The target is a 2'-5' RNA ligase family protein from Natroniella, possibly a single domain of it.

Target sequence: MIKPASLSEELFIVLVPNKENLTPILNIQQAIANHFDLYKGEFYPELHITLNRISKEASQQAEQILTTVCSRNEPIKIIIDSFKCYNLSNKFLALKLNTTTSLSKLATKIHHNLKEEDLSTIENYSDWEFHITIASTNFSGKKLSEDEFTDLCRSLDGLPKKITTTADKIEIWRPTLDPDEKVVASFNLS

Starting minibinder sequence: MKLRDLVSRKELKIGLEQIYEIFGDEDYLSKKGKGRRKTKLKQELLDEAFEVYLKEVVRKKKEAAQ

Here is the predicted structure of the unmutated complex.
Amino acid sequence: MIKPASLSEELFIVLVPNKENLTPILNIQQAIANHFDLYKGEFYPELHITLNRISKEASQQAEQILTTVCSRNEPIKIIIDSFKCYNLSNKFLALKLNTTTSLSKLATKIHHNLKEEDLSTIENYSDWEFHITIASTNFSGKKLSEDEFTDLCRSLDGLPKKITTTADKIEIWRPTLDPDEKVVASFNLS
Amino acid sequence: MKLRDLVSRKELKIGLEQIYEIFGDEDYLSKKGKGRRKTKLKQELLDEAFEVYLKEVVRKKKEAAQ
Repeated sequence: MIKPASLSEELFIVLVPNKENLTPILNIQQAIANHFDLYKGEFYPELHITLNRISKEASQQAEQILTTVCSRNEPIKIIIDSFKCYNLSNKFLALKLNTTTSLSKLATKIHHNLKEEDLSTIENYSDWEFHITIASTNFSGKKLSEDEFTDLCRSLDGLPKKITTTADKIEIWRPTLDPDEKVVASFNLS
Repeated sequence: MKLRDLVSRKELKIGLEQIYEIFGDEDYLSKKGKGRRKTKLKQELLDEAFEVYLKEVVRKKKEAAQ
């Protein structure tokens, strides 16, 4: 079960996908934001796959873990399945992933190491659903009404056709759209 | 002048394929006017995404010329 993040207390460990293969996704993301006037200006949520969450106080320990974990990995295969809507305390639209073996292995390895030091804030990790957030009310200056969110979700049902990409970078992020403050640390998968 | 007039025929074809074919699990045009599975919002979002594509192509052309 996906719990809402605490924006004041948590950091995100994210896999950053290669965006050259994701042009249609970027275009539809911008179209959605424009149509609903969500983000005023051009700071859209950057495409990412959350692998874990940590308390903000655990950043340094998590960097040590990620330095070790990332040094011997191959690029991760990402298979995008379809849109999925989450209507929780925050409404967000995401692309659901088909979990590949490379993604599962990396995510499990990171979580195992975080859990051993009690750093992960995700309690039931086996229930974690990997996804790429496309639109969210967390950073929006304008909220989608219930009817608007329902219409958006119905309009995108069953889309898109299968899209694949890779990811070779993990980052620790603050929960902000500010590009100057978002990235705490960055790690290449080699 | 429309943005589509500022891009090549090849660039236009690429955008049509990336936007309308990828997001149309079923042939976007082959529904023969049966709009009951197509929403007005879906049509508007796809058309807007295509305009976003065209703007990016034009911007990249201007940057390459600079």

All structures and binding outcomes here are computed predictions, with no affinity measurements behind them.

The first design is Leu41Asn/Ala49Tyr, both in the binder's third helix. Leu41 rests against target His35, Phe36, Asp151, Leu152 and Ser155, and Ala49 against target Asn27 and Ile28. Predicted binding is greatly reduced from the start, and no reliable complex emerges. Asparagine may be too polar for its partly hydrophobic site, or tyrosine too large for an alanine's space.

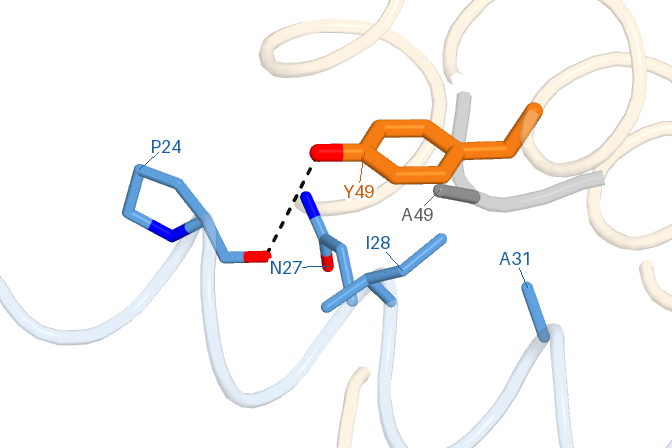
Ala49Tyr near target Asn27 and Ile28, with the old side chain gray, the new one orange and target residues blue. Each close-up shows one of several predicted models, with close polar atoms joined by dashes; a bond that most other predictions lack is treated as absent in the text.

Glu21Leu/Leu41Ile/Val52Ala also changes Leu41, along with Glu21, which grazes target Lys161, and Val52, which meets target Asn27 and Gln30. This design is predicted to bind far worse. Positions 21 and 52 keep their partners, but Ile41 no longer reaches target Leu152 or Ser155. Shape may therefore matter here as well as hydrophobicity, though the other edits could contribute.

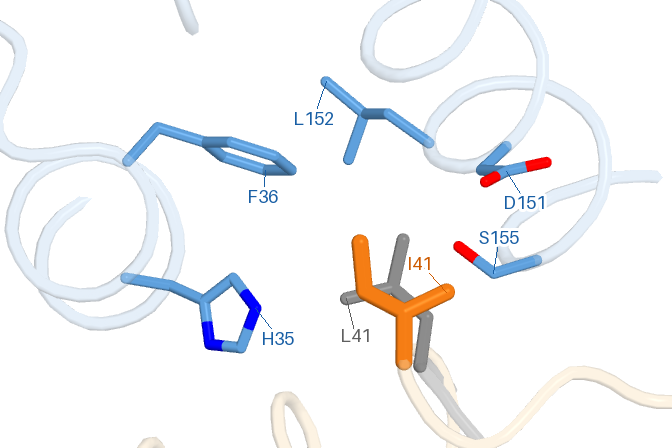
Leu41Ile with target His35, Phe36, Asp151, Leu152 and Ser155.

Phe23Val/Leu41Asn edits both contacting helices. Phe23, in the first, lies among target Pro24, Ile25, Ile28, Phe83, Leu159 and Pro160. The pair is predicted to impair binding severely, and the binder cannot be placed with confidence. Valine probably underfills this hydrophobic pocket, but Asn41 could also be responsible.

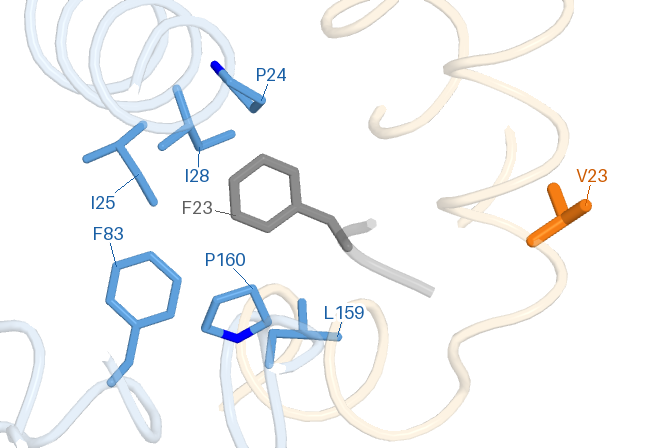
Phe23Val, overlaid on the earlier pose, with target Pro24, Ile28, Phe83 and Leu159.

In Glu44Gln/Leu45Ile, both original residues touch target His35, and Leu45 also touches target Ile32. Predicted binding is essentially unchanged, so the starting design remains the current lead. Gln44 still meets His35, while Ile45 keeps only Ile32. The charge at 44 seems dispensable, and a similar hydrophobic residue at 45 tolerable.

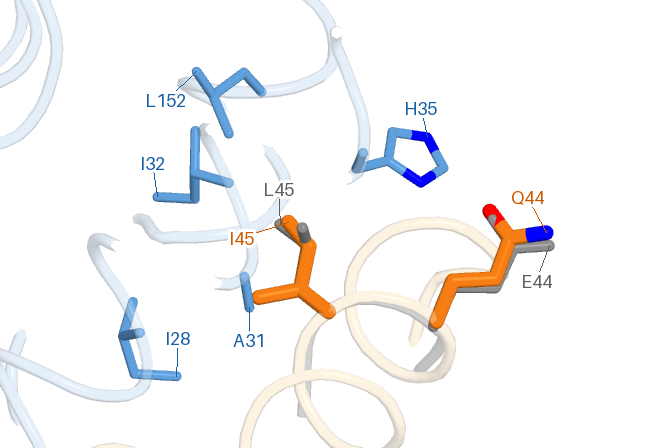
Glu44Gln and Leu45Ile near target Ile32 and His35.

Ile19Leu/Ile22Val alters the first helix. Ile19 contacts target Asn27, while Ile22 leans on target Ile163 and forms a backbone-to-backbone hydrogen bond with target Lys161. Predicted binding is improved, making this the current lead. Leu19 has no lasting contact; Val22 keeps the old interactions and adds target Pro24. The smaller residue may seat better, although neither edit is tested alone.

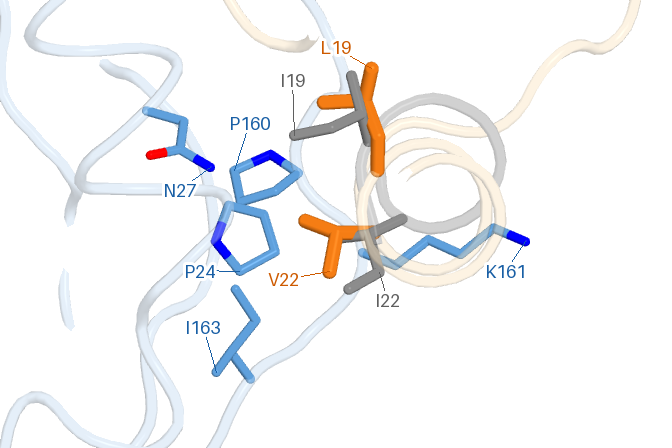
Ile19Leu and Ile22Val near target Pro24, Asn27, Lys161 and Ile163.

Phe23Met/Leu41Phe/Leu45Ile replaces the aromatic ring in the target's hydrophobic pocket and both leucines beside target His35. It is inferior to the current lead by the score. Phe41 and Ile45 preserve their predecessors' contacts, but Met23 reaches only target Ile28 and Leu156, and binder Val22 loses its hydrogen bond. A flexible methionine plausibly fills the pocket less well than a ring.

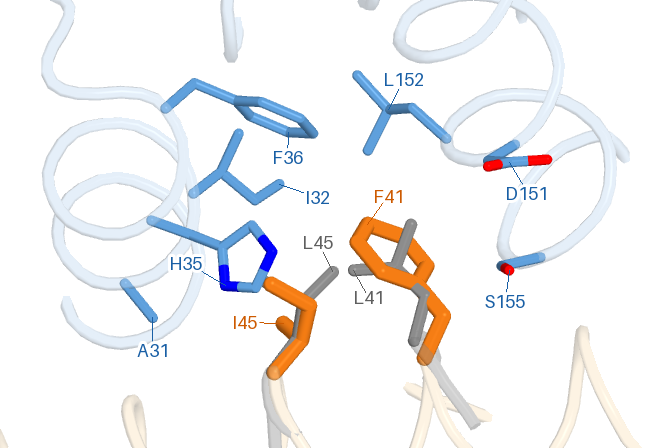
Leu41Phe and Leu45Ile near target Ile32, His35, Phe36 and Leu152.

Gln18Ile/Glu21Ala/Tyr53Arg changes residues at the rim: Gln18 brushes target Thr23 and Pro24, Glu21 target Lys161, and Tyr53 target Asn27. Predicted binding is sharply reduced, with no dependable binding geometry. Such faint contacts do not explain the loss.

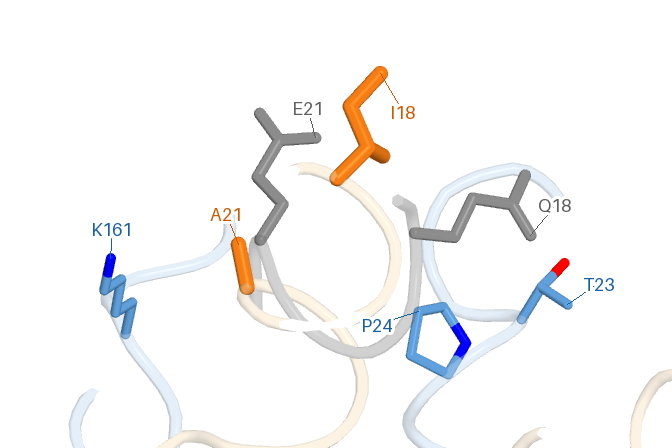
Gln18Ile and Glu21Ala, overlaid on the earlier pose, near target Thr23, Pro24 and Lys161.

Leu6Arg/Lys42Ala pairs a loop residue that has no stable target contact with a lysine lying against target Leu159. Predicted binding is about the same, and the edits are not kept. Arg6 stays out of the interface and Ala42 touches target Ser155, suggesting that the long lysine is unnecessary.

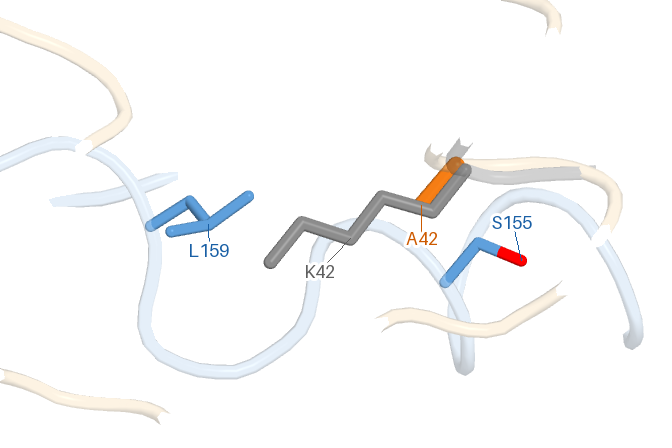
Lys42Ala with target Ser155 and Leu159.

Tyr20Gln/Lys38Ala replaces two residues that make no consistent contact with the target. The design is predicted to bind better and becomes the current lead. Gln20 remains unengaged, but Ala38 settles against target Arg154 and Ser155. Binder Lys34 gains hydrogen bonds to the backbone of target Ser155 and Asp157, and binder Arg37 meets target Asp151, while binder Thr39 loses its bond to Ser155. Removing a long, positive side chain near Arg154 may allow a closer approach, though Gln20 could also help.

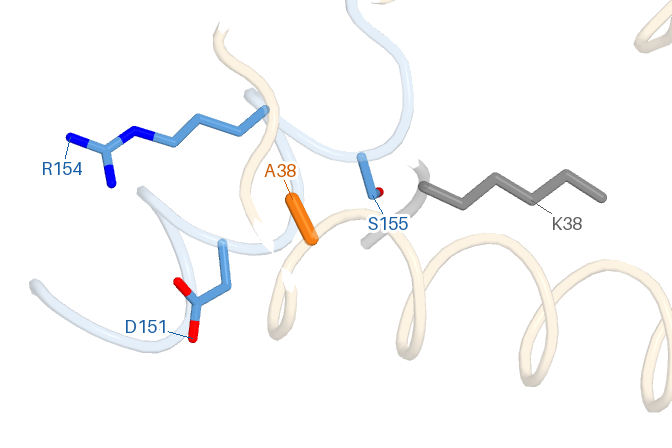
Lys38Ala near target Asp151, Arg154 and Ser155, with the old binder overlaid on the new pose.

In Gly24Trp/Val52Thr, the loop glycine skims target Lys161 and the valine sits against target Asn27 and Gln30. Predicted binding is reduced. Trp24 reaches target Pro160, but binder Phe23 loses that contact, and Thr52 keeps only Asn27. Hydrogen bonds from binder Lys34 to target Ser155 and from binder Glu48 to target His35 also disappear. The bulky tryptophan may displace useful interactions as it adds its own.

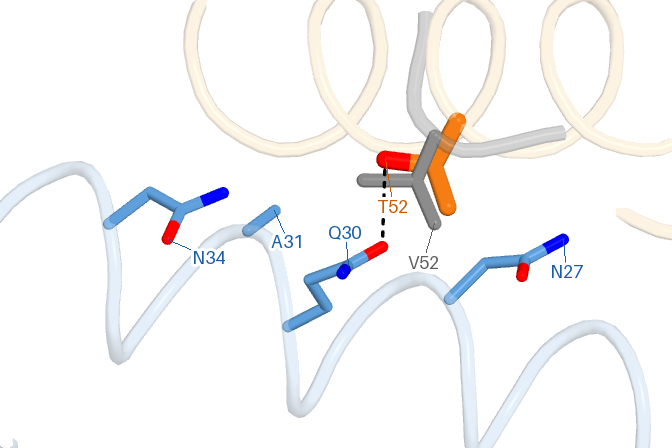
Val52Thr near target Asn27 and Gln30.

Arg37Glu/Ala38Ile changes an arginine that forms a salt bridge with target Asp151 and the alanine against target Arg154 and Ser155. This pair is predicted to impair binding. Neither new residue holds a contact, and binder Lys34 loses its bonds to the target backbone. Glutamate probably repels Asp151, and isoleucine, like the earlier lysine, may be too big for position 38.

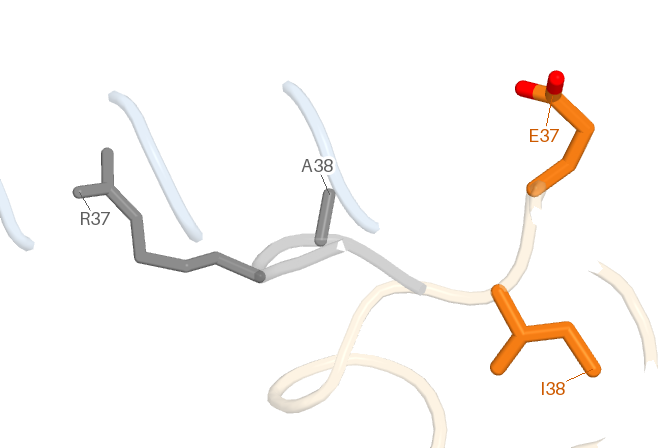
Arg37Glu and Ala38Ile, with the old binder overlaid on the new pose and no target residue close enough to draw.

Glu21Pro/Lys34Asn replaces the glutamate at the edge of target Lys161 and the loop lysine bonded to target Ser155 and Asp157. It is far inferior by the score. Asn34 makes no persistent contact, presumably for lack of reach. Pro21 takes over binder Val22's interactions with target Lys161 and Ile163, suggesting that the first helix slips out of register.

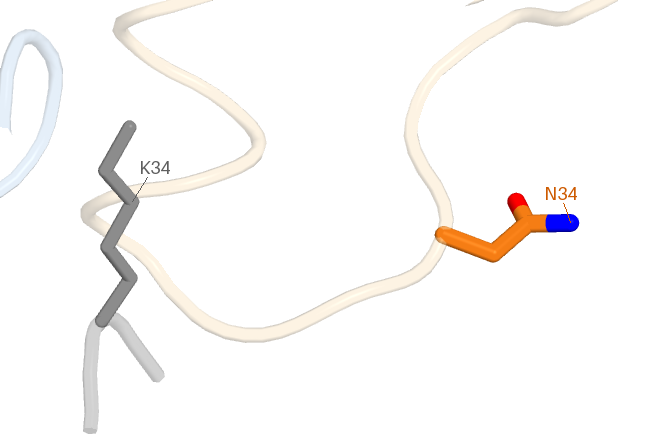
Lys34Asn, with the old binder overlaid on the new pose and no target residue close enough to draw.

Val22Phe/Asp25Glu/Leu45Tyr enlarges Val22, which touches target Pro24, Lys161 and Ile163; Asp25, only just in reach of Lys161; and Leu45, against target Ile32 and His35. Predicted binding is greatly reduced, and the model finds no trustworthy pose. Either aromatic ring could overcrowd a site suited to an aliphatic residue.

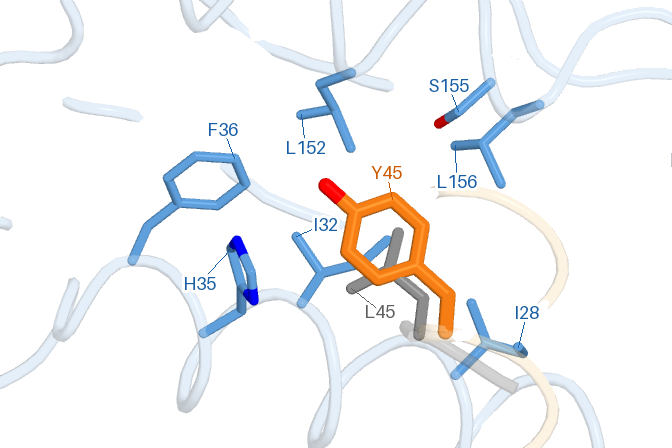
Leu45Tyr among target Ile28, Ile32, His35 and Leu152.

In Glu21Met/Leu46Val/Ala49Glu, the original Glu21 and Leu46 lightly touch target Lys161 and Ile28, respectively, and Ala49 sits against target Asn27 and Ile28. The design is predicted to bind much worse, with its placement uncertain. Like tyrosine earlier, glutamate may be too large at 49, and it brings a charge beside hydrophobic Ile28. The accompanying edits leave the cause unproven.

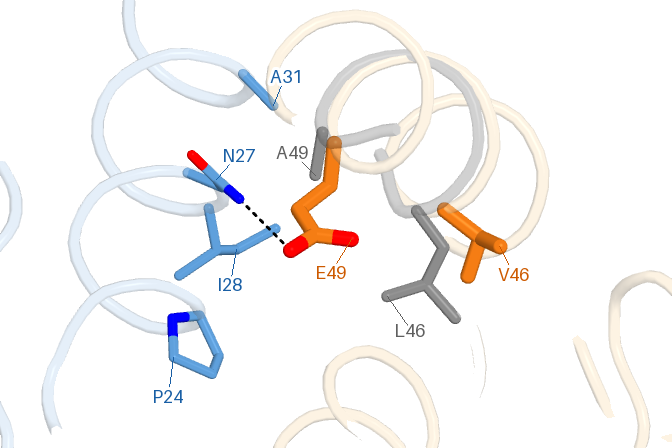
Leu46Val and Ala49Glu near target Asn27 and Ile28.

Lys32Gln/Lys42Ala/Lys55Arg replaces three lysines, of which only Lys42 steadily contacts the target, at Ser155 and Leu159. Predicted binding is improved, and this becomes the current lead. Gln32 hydrogen-bonds to the backbone of target Gly158, Ala42 keeps Ser155, and Arg55 stays clear. In the second helix, binder Tyr28 and Leu29 now meet target Lys161 and Leu159, though a few contacts elsewhere lapse. Since Lys42Ala brought no gain alongside Leu6Arg, Gln32 and its helix are a plausible source of the benefit, perhaps helped by the room Ala42 leaves.

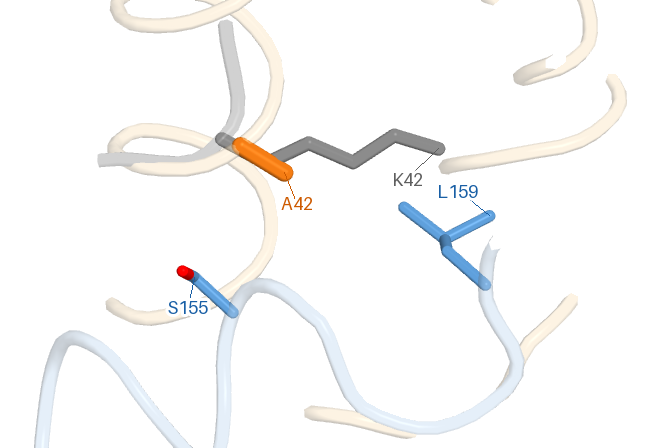
Lys42Ala beside target Ser155 and Leu159.

This design is the best overall, carrying Ile19Leu/Tyr20Gln/Ile22Val/Lys32Gln/Lys38Ala/Lys42Ala/Lys55Arg. It is predicted to bind far better than the start, with a confidently modelled interface.

Final sequence: MKLRDLVSRKELKIGLEQLQEVFGDEDYLSKQGKGRRATKLAQELLDEAFEVYLREVVRKKKEAAQ

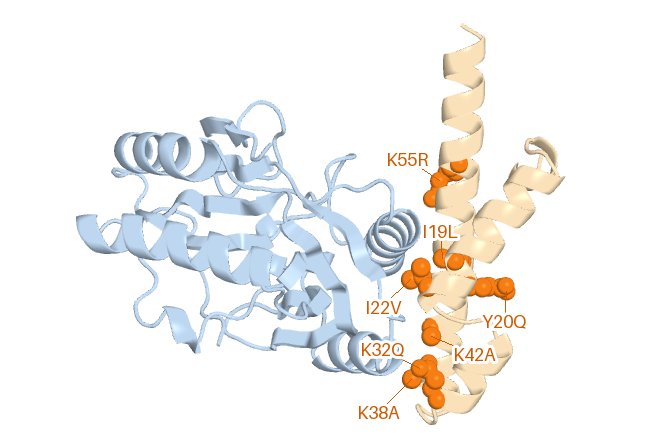
The final complex, with the target pale blue, the binder pale orange and side chains that differ from the start as orange spheres.

The predictions favor a hydrophobic center of well-matched shapes: binder Phe23 in the pocket around target Ile28, Phe83 and Leu159, Leu41 against target His35, and leucine or isoleucine at 45 against target Ile32. Compact residues suit the close approaches, with valine at binder positions 22 and 52 and alanine at 38 and 49; alanine also suffices at 42. Around this center, the favored polar links are from binder Val22, Gln32 and Lys34 to the backbone of target Lys161, Gly158 and Asp157, respectively, and from binder Arg37 to target Asp151.

Because the edits come in groups, the warnings are inferences. The predictions argue against losing the ring at binder position 23, putting a polar residue at 41, reversing the charge at 37, shortening Lys34, or adding bulk at 22, 24, 38, 45 or 49. Glu21 also deserves caution: despite its faint contact, every design that replaces it is predicted to bind far worse.